Student: The target is a DUF1454 domain-containing protein from Enterobacterales, with this sequence: MRYAAYFTLILLTSGLTNQVNAHPVSMPLPETAPYLSPDAPTFELTITQFRQQYSQLFTATPLQEFRAIKTGAMQKLVTIAATKISETVYASTVLEVGTAKIKSIQLTWLPVPGNQATASRQQAMSYITNIIHFFSPQLTTKQCREHLEQLLTVGKGKAYTLSNEGAVRYILSDKGEGGMTFAAEPVKLILSETK

The starting design is an 89-residue minibinder: NEELEEELEEEYQEIEEEYEELEENEPLEKLRKLLKKAKKLYKRMKENGYDWDNDFELSGLDIYAFILKFRIKPLKEKVKEKEEELAAQ

Predicted complex (target, then binder):
Amino acid sequence: MRYAAYFTLILLTSGLTNQVNAHPVSMPLPETAPYLSPDAPTFELTITQFRQQYSQLFTATPLQEFRAIKTGAMQKLVTIAATKISETVYASTVLEVGTAKIKSIQLTWLPVPGNQATASRQQAMSYITNIIHFFSPQLTTKQCREHLEQLLTVGKGKAYTLSNEGAVRYILSDKGEGGMTFAAEPVKLILSETK
Amino acid sequence: NEELEEELEEEYQEIEEEYEELEENEPLEKLRKLLKKAKKLYKRMKENGYDWDNDFELSGLDIYAFILKFRIKPLKEKVKEKEEELAAQ
């Protein structure tokens, strides 16, 4: 089985032996991340629109064109695309097949030893803060950074941490020397009769 | 080809798993062994043209080669630090 494509995605790289995301019924070998479900929601925004709008809004943290990744059998379920930010930071996306609407937008920081570690991590933190701000525009930049810091603090010692802000789920996995991974994903709002 | 790609991916997964299982106080020989494996795999990946900066369709192996570079760098430092620690005893 070709788990290589899963491994290039932030939340799947630890999934061969661990739970993926907050999914409580995950098997020892994760079968799916939440976004691989056929009925998983999307943002109403294509990857091309996101890249352009994000880069225009946050000129200090620009994104280059995303490149599609060959994923074998997984290509029937989703399209995966990624863009390099620096030697140590990259973004990846999980897209709805055919529409390129975003099911998940992820950012990965790869730790480096030595004096460059602080600057590299701060670059990743800036990109993530601006992703939160993009999807939660009602927040100030300071509030977005505080939200990220809370995820890091609450998530210390855990595989991942979740928080919701409106219809957006933010996910952080901080693996220390294994790196840091952040994701933003839409949440299906359930309009139910259970008032 | 597909056999080569499967082999490279499998070896990468083994190395990544070993790296994630490392503890603070690992024996020097274990660190050296993992570093050697990682360097050998990285060399094979580069020799076969796996590189995120290529002009062709991107694959998972192109990204794995990129990530593996950032397993090798910390491993080199861990080995160096452990060697210095033992030499000071």

Where on the target does it sit?

Tutor: It spans the target's R67–K70 loop, a strand-and-loop surface from A82 to Y90, the largely nonpolar L110–P113 loop, and E177 and G178. The binder meets these mainly with its helix 3 and the preceding loop, with some help from helix 1. The structures are predictions, and every effect on binding reflects a computed interface score rather than a measurement.

Student: The first candidate has E20→F in helix 1 and E57→V in the loop. How does it fare?

Tutor: It scores about level with the start. E20 only grazes target K175, whereas F20 rests against K175 and G178. However, V57 gives up the packing E57 has with target K70, and binder Y19 loses its hydrogen bond to the target's E177 backbone. Gains and losses may cancel, and the start remains the working design.

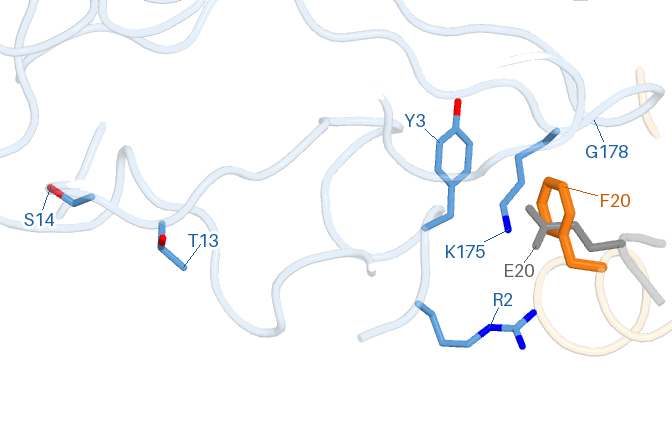
E20→F near target K175 and G178, with the old side chain gray, the new one orange and target residues blue. Dashes in these pictures mark polar contacts in a single prediction; only those that persist from model to model count as bonds in the text.

Student: What about P74→M, in helix 3?

Tutor: That candidate is predicted to bind far better, and it becomes the working design. Proline touches only target P113, while methionine keeps that contact and also reaches V112 and E177. Its long, flexible, nonpolar side chain probably covers this patch more fully. Replacing proline may also steady the helix, since proline lacks the backbone NH used in helical hydrogen bonding.

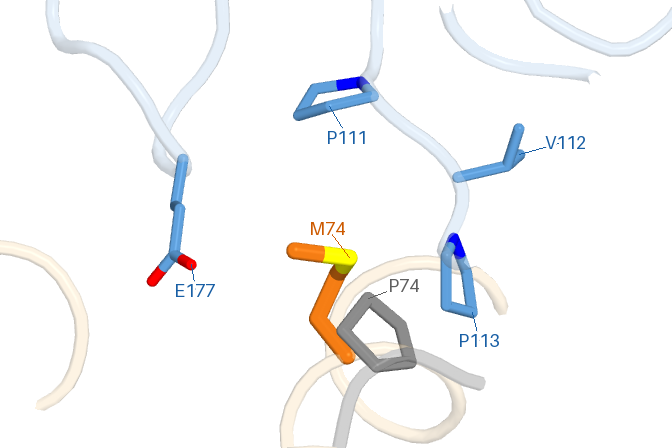
P74→M beside target P111, V112, P113 and E177.

Student: And two charge reversals in helix 1, E5→K and E20→R?

Tutor: The score hardly moves, so neither is kept. Position 5 has no lasting target contact either way. R20 trades a salt bridge with target K175 for glancing contacts, while binder Q13 gains packing and a hydrogen bond with target A5, which may compensate.

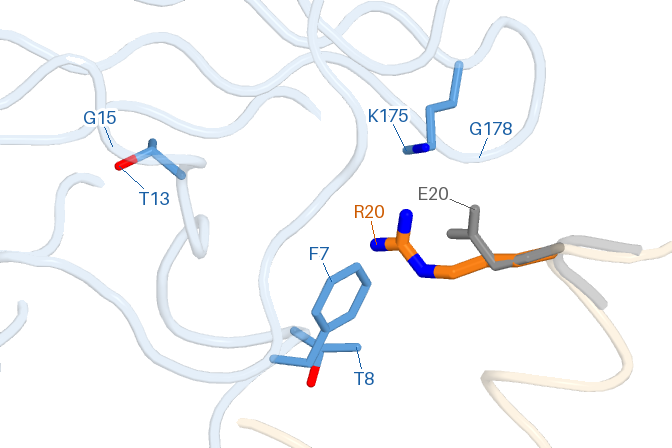
E20→R among target F7, T8, K175 and G178.

Student: What does Y19→D do in the same helix?

Tutor: It is predicted to bind about equally well, and Y19 stays. Tyrosine lies against target E177 and hydrogen-bonds to its backbone, whereas the short aspartate makes no persistent contact. Binder F70 and M74 also shed some packing, though F70 picks up target P111. The contacts don't explain why these losses cost so little.

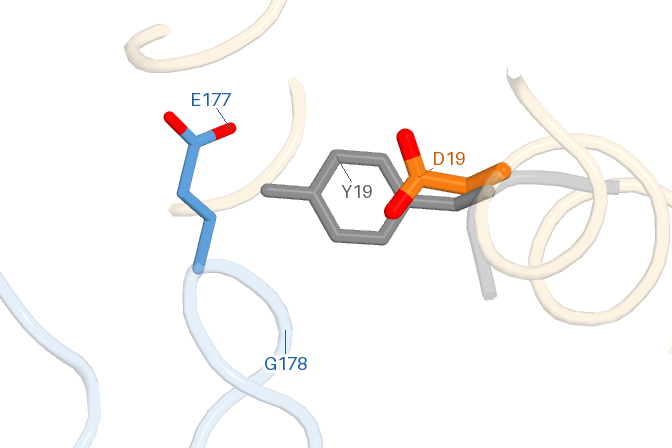
Y19→D with target E177 and G178.

Student: How about E10→F, also in helix 1?

Tutor: It ties with the working design and is set aside. E10 merely brushes target R2, and phenylalanine finds no steady partner. A large nonpolar ring presumably adds little without a surface to bury itself against.

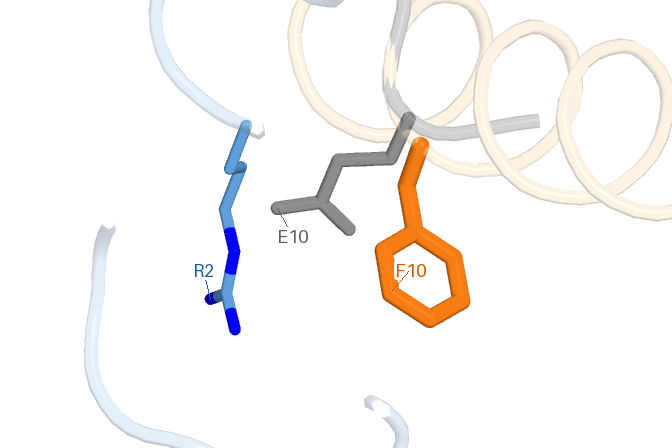
E10→F with target R2.

Student: Suppose E20→Q is combined with E77→R in helix 3.

Tutor: This candidate is expected to be a stronger binder, and both substitutions enter the working design. Q20 exchanges the salt bridge to target K175 for packing and a hydrogen bond at the G178 backbone. R77 still lies against target P113 and adds a salt bridge to E177, while binder M74 extends to target P111. A positive charge plausibly suits the neighborhood of E177 better than a negative one, but neither substitution appears alone, so the credit belongs to the pair.

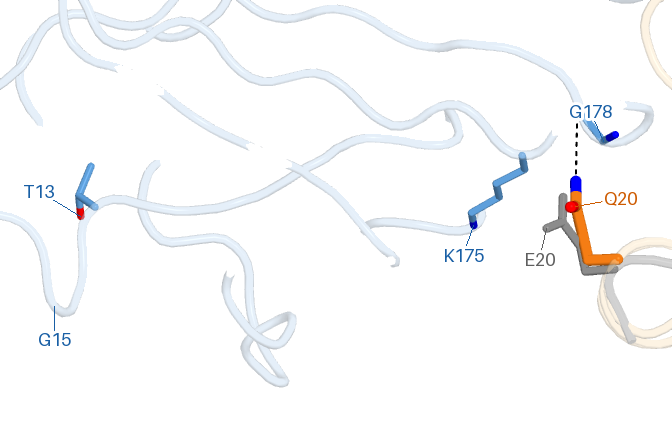
E20→Q near target K175 and G178.

Student: What happens with G60→V and F70→N, both in helix 3?

Tutor: The pair scores above the working design and is carried forward. Glycine only skims target I69 and K70, whereas valine settles against Y6. F70 contacts target E87, T88, L110 and V112; the smaller N70 keeps L110 and hydrogen-bonds to the E87 backbone. Binder F66 also gains contact with target Y90. The benefit could come from having a side chain at 60, from less bulk at 70, or from both.

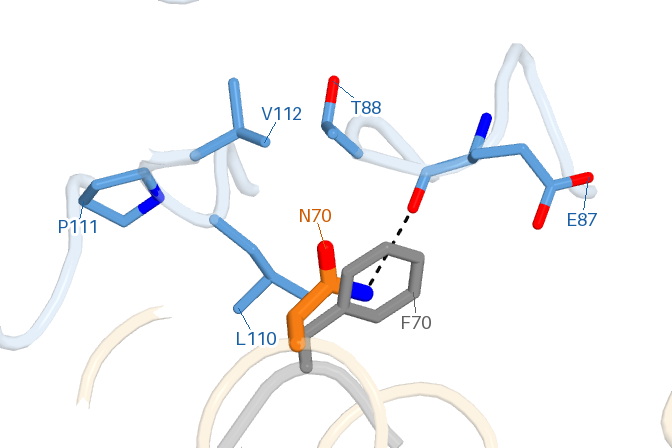
F70→N among target E87, T88, L110 and V112.

Student: Staying in helix 3, what of F66→D with R77→M?

Tutor: That candidate is predicted to bind worse, so F66 and R77 remain. The phenylalanine ring nestles among target K84, E87, Y90 and L110. Aspartate forms a salt bridge with K84 and a hydrogen bond to Y90, but loses the packing with E87 and L110. M77 keeps target P113 but cannot pair with the charge of E177, and binder Q13, Q20 and I67 lose contacts too. The new polar bonds apparently fail to repay these losses, though either substitution could be responsible.

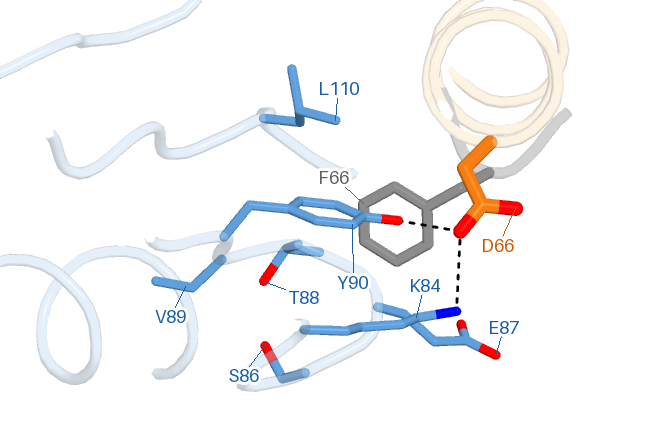
F66→D among target K84, E87, Y90 and L110.

Student: How do the loop substitutions F56→G and S59→T compare?

Tutor: They are on a par with the working design and are not adopted. F56 hardly meets target R67, while G56 hydrogen-bonds to it through the backbone. Binder N54 gains such a bond as D55 loses one, so the loop seems to rearrange its hold on R67. Position 59 stays at the fringe, near target I69.

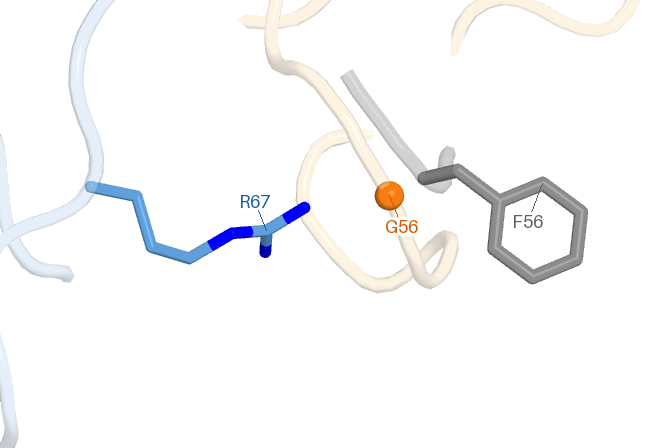
F56→G beside target R67.

Student: And D55→N together with F56→L?

Tutor: Predicted binding is essentially unchanged, and the working design stands. The backbone hydrogen bond to target R67 passes from binder position 55 to 56. Since the main chain supplies that bond, the side chains here probably matter little.

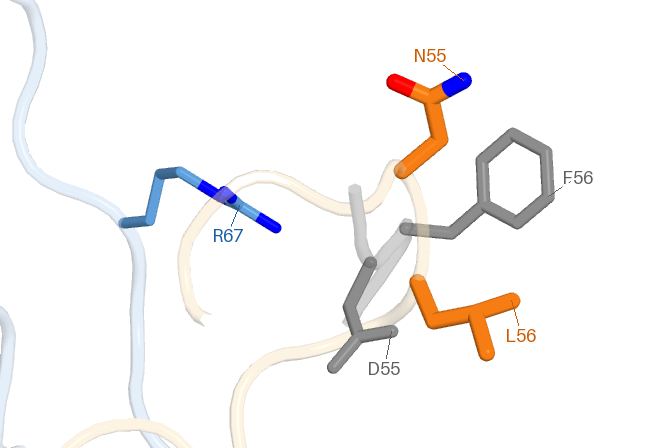
D55→N and F56→L beside target R67.

Student: What if Q13→E in helix 1 accompanies F56→G?

Tutor: The score is much the same, and neither is retained. Q13 hydrogen-bonds to target T8 and the A5 backbone, while E13 keeps only the packing with A5. Binder I67 gains contact with target T8, and the bonding to target R67 again shifts from D55 to N54 and G56. The glutamine's hydrogen bonds look dispensable, at least in this combination.

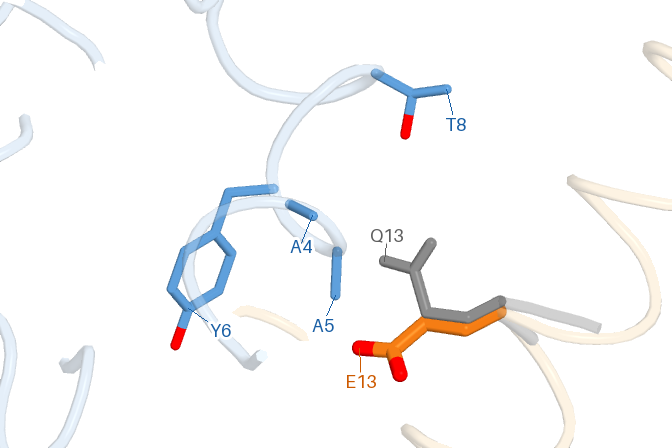
Q13→E near target A4, A5, Y6 and T8.

Student: What is the effect of W52→N, in the loop?

Tutor: It is expected to be a weaker binder, so W52 stays. Tryptophan spreads across target A82, T83, K84 and Y90, and its backbone hydrogen-bonds to R67. Asparagine manages only a light touch on K84, and neighboring binder D53 loses its salt bridge to that lysine. This substitution stands alone, so the loss traces to position 52. The broad indole ring likely both covers the strand surface and holds the loop in place.

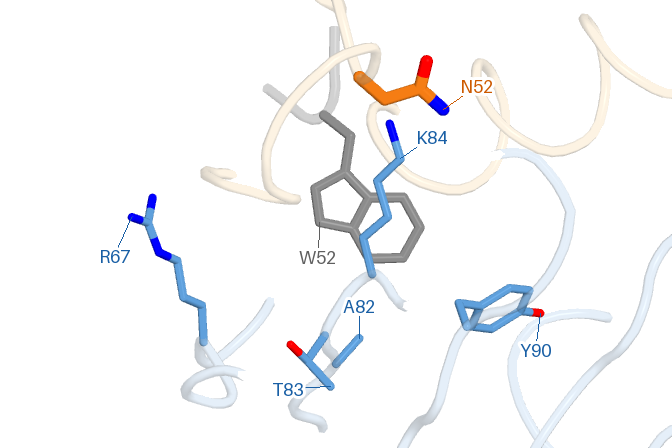
W52→N with target R67, A82, T83, K84 and Y90.

Student: How does E11→K in helix 1 do alongside S59→T?

Tutor: It is neither superior nor inferior by the score, and nothing is carried forward. Neither glutamate nor lysine at 11 engages the target steadily. Threonine adds a methyl group to serine, yet only grazes target I69 and K70, leaving the interface much as before.

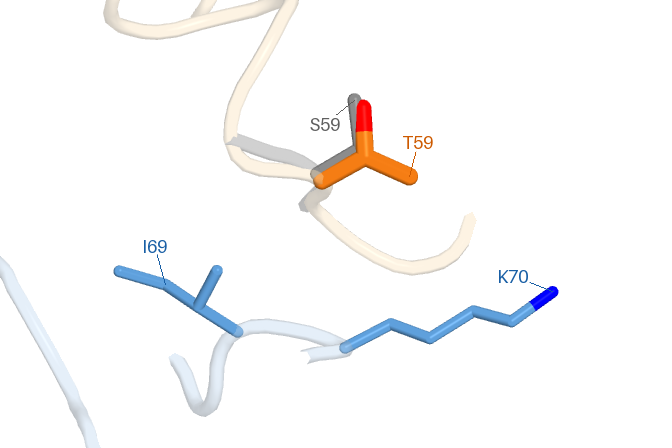
S59→T near target I69 and K70.

Student: What about V60→E and N70→A in helix 3?

Tutor: They score about even with the working design, which keeps V60 and N70. E60 leaves target Y6 and lies against L9, I69 and T71. A70 retains target L110 but loses the hydrogen bond to E87, while binder F66 adds target S86. So neither the Y6 contact nor that hydrogen bond appears essential, though the new packing may mask their loss.

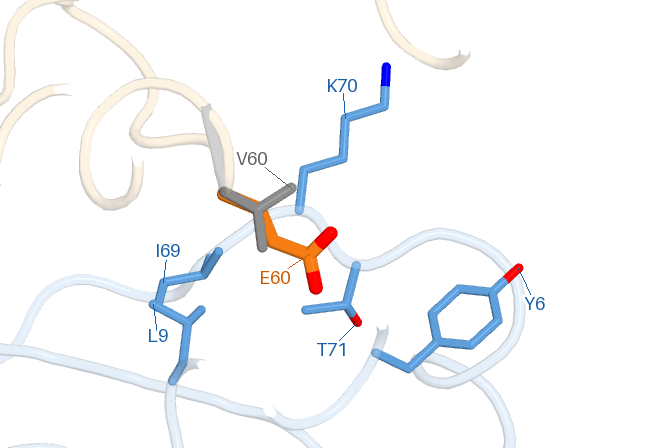
V60→E among target Y6, L9, I69 and T71.

Student: And F56→W, in the loop?

Tutor: It is expected to bind comparably, so F56 remains. W56 makes a backbone hydrogen bond to target R67, with binder N54 gaining one and D55 losing one, just as with glycine. The larger ring finds no packing. When the smallest and largest residues behave alike, the side chain is probably contributing little.

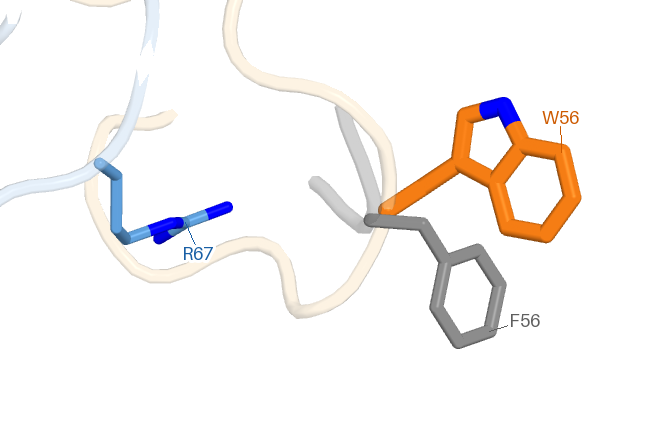
F56→W beside target R67.

Student: What comes of pairing V60→I with F66→D?

Tutor: That candidate scores below the working design and is dropped. I60 contacts target I69 in place of Y6. D66 again bonds to target K84 and Y90 while giving up E87 and L110, and binder I67 again loses Y90. A new salt bridge from binder E10 to target R2 does not rescue it. Both candidates containing F66→D are inferior by the score, which points to the missing ring, although each carries a second substitution.

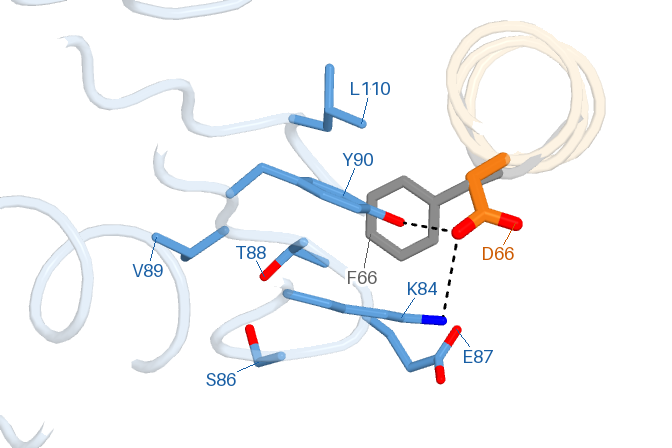
F66→D with target K84, E87, Y90 and L110.

Student: Which design ranks highest overall?

Tutor: The one carrying E20→Q, G60→V, F70→N, P74→M and E77→R. It is predicted to bind far better than the start, and its interface is modelled with confidence. Its sequence is: NEELEEELEEEYQEIEEEYQELEENEPLEKLRKLLKKAKKLYKRMKENGYDWDNDFELSVLDIYAFILKNRIKMLKRKVKEKEEELAAQ

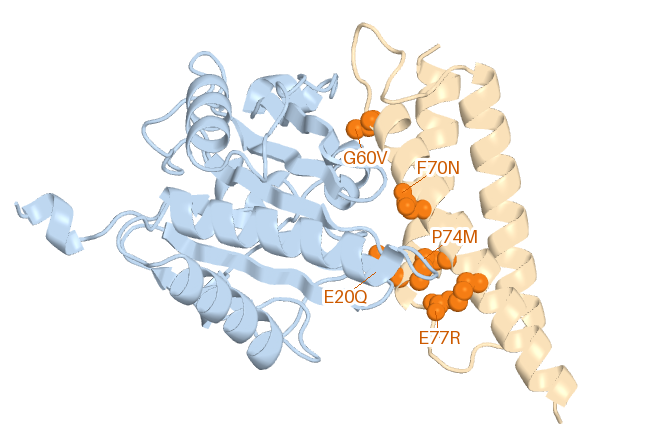
The whole final complex, with the target pale blue, the binder pale orange and side chains that differ from the start as orange spheres.

Student: So what does this target want from a binder?

Tutor: The predictions favor large nonpolar side chains where the target offers a surface for them. The clearest cases are tryptophan at binder position 52, over target A82–K84 and Y90, and methionine rather than proline at 74, against target P111–P113. Phenylalanine at 66, among target K84, Y90 and L110, probably belongs with them.

On the evidence of paired substitutions, they also favor arginine at 77 near target E177 together with glutamine at 20 near G178, and a side chain at 60 together with something smaller than phenylalanine at 70. Binder L58, I63, I67, R71 and K78 make further modelled contacts, but no candidate varies them.

They argue against putting short polar residues in place of the rings at 52 and, most likely, 66, even when a salt bridge results. They show little reward for changing charge or bulk at binder positions 5, 10, 11, 56 and 59, where the side chains scarcely reach the target.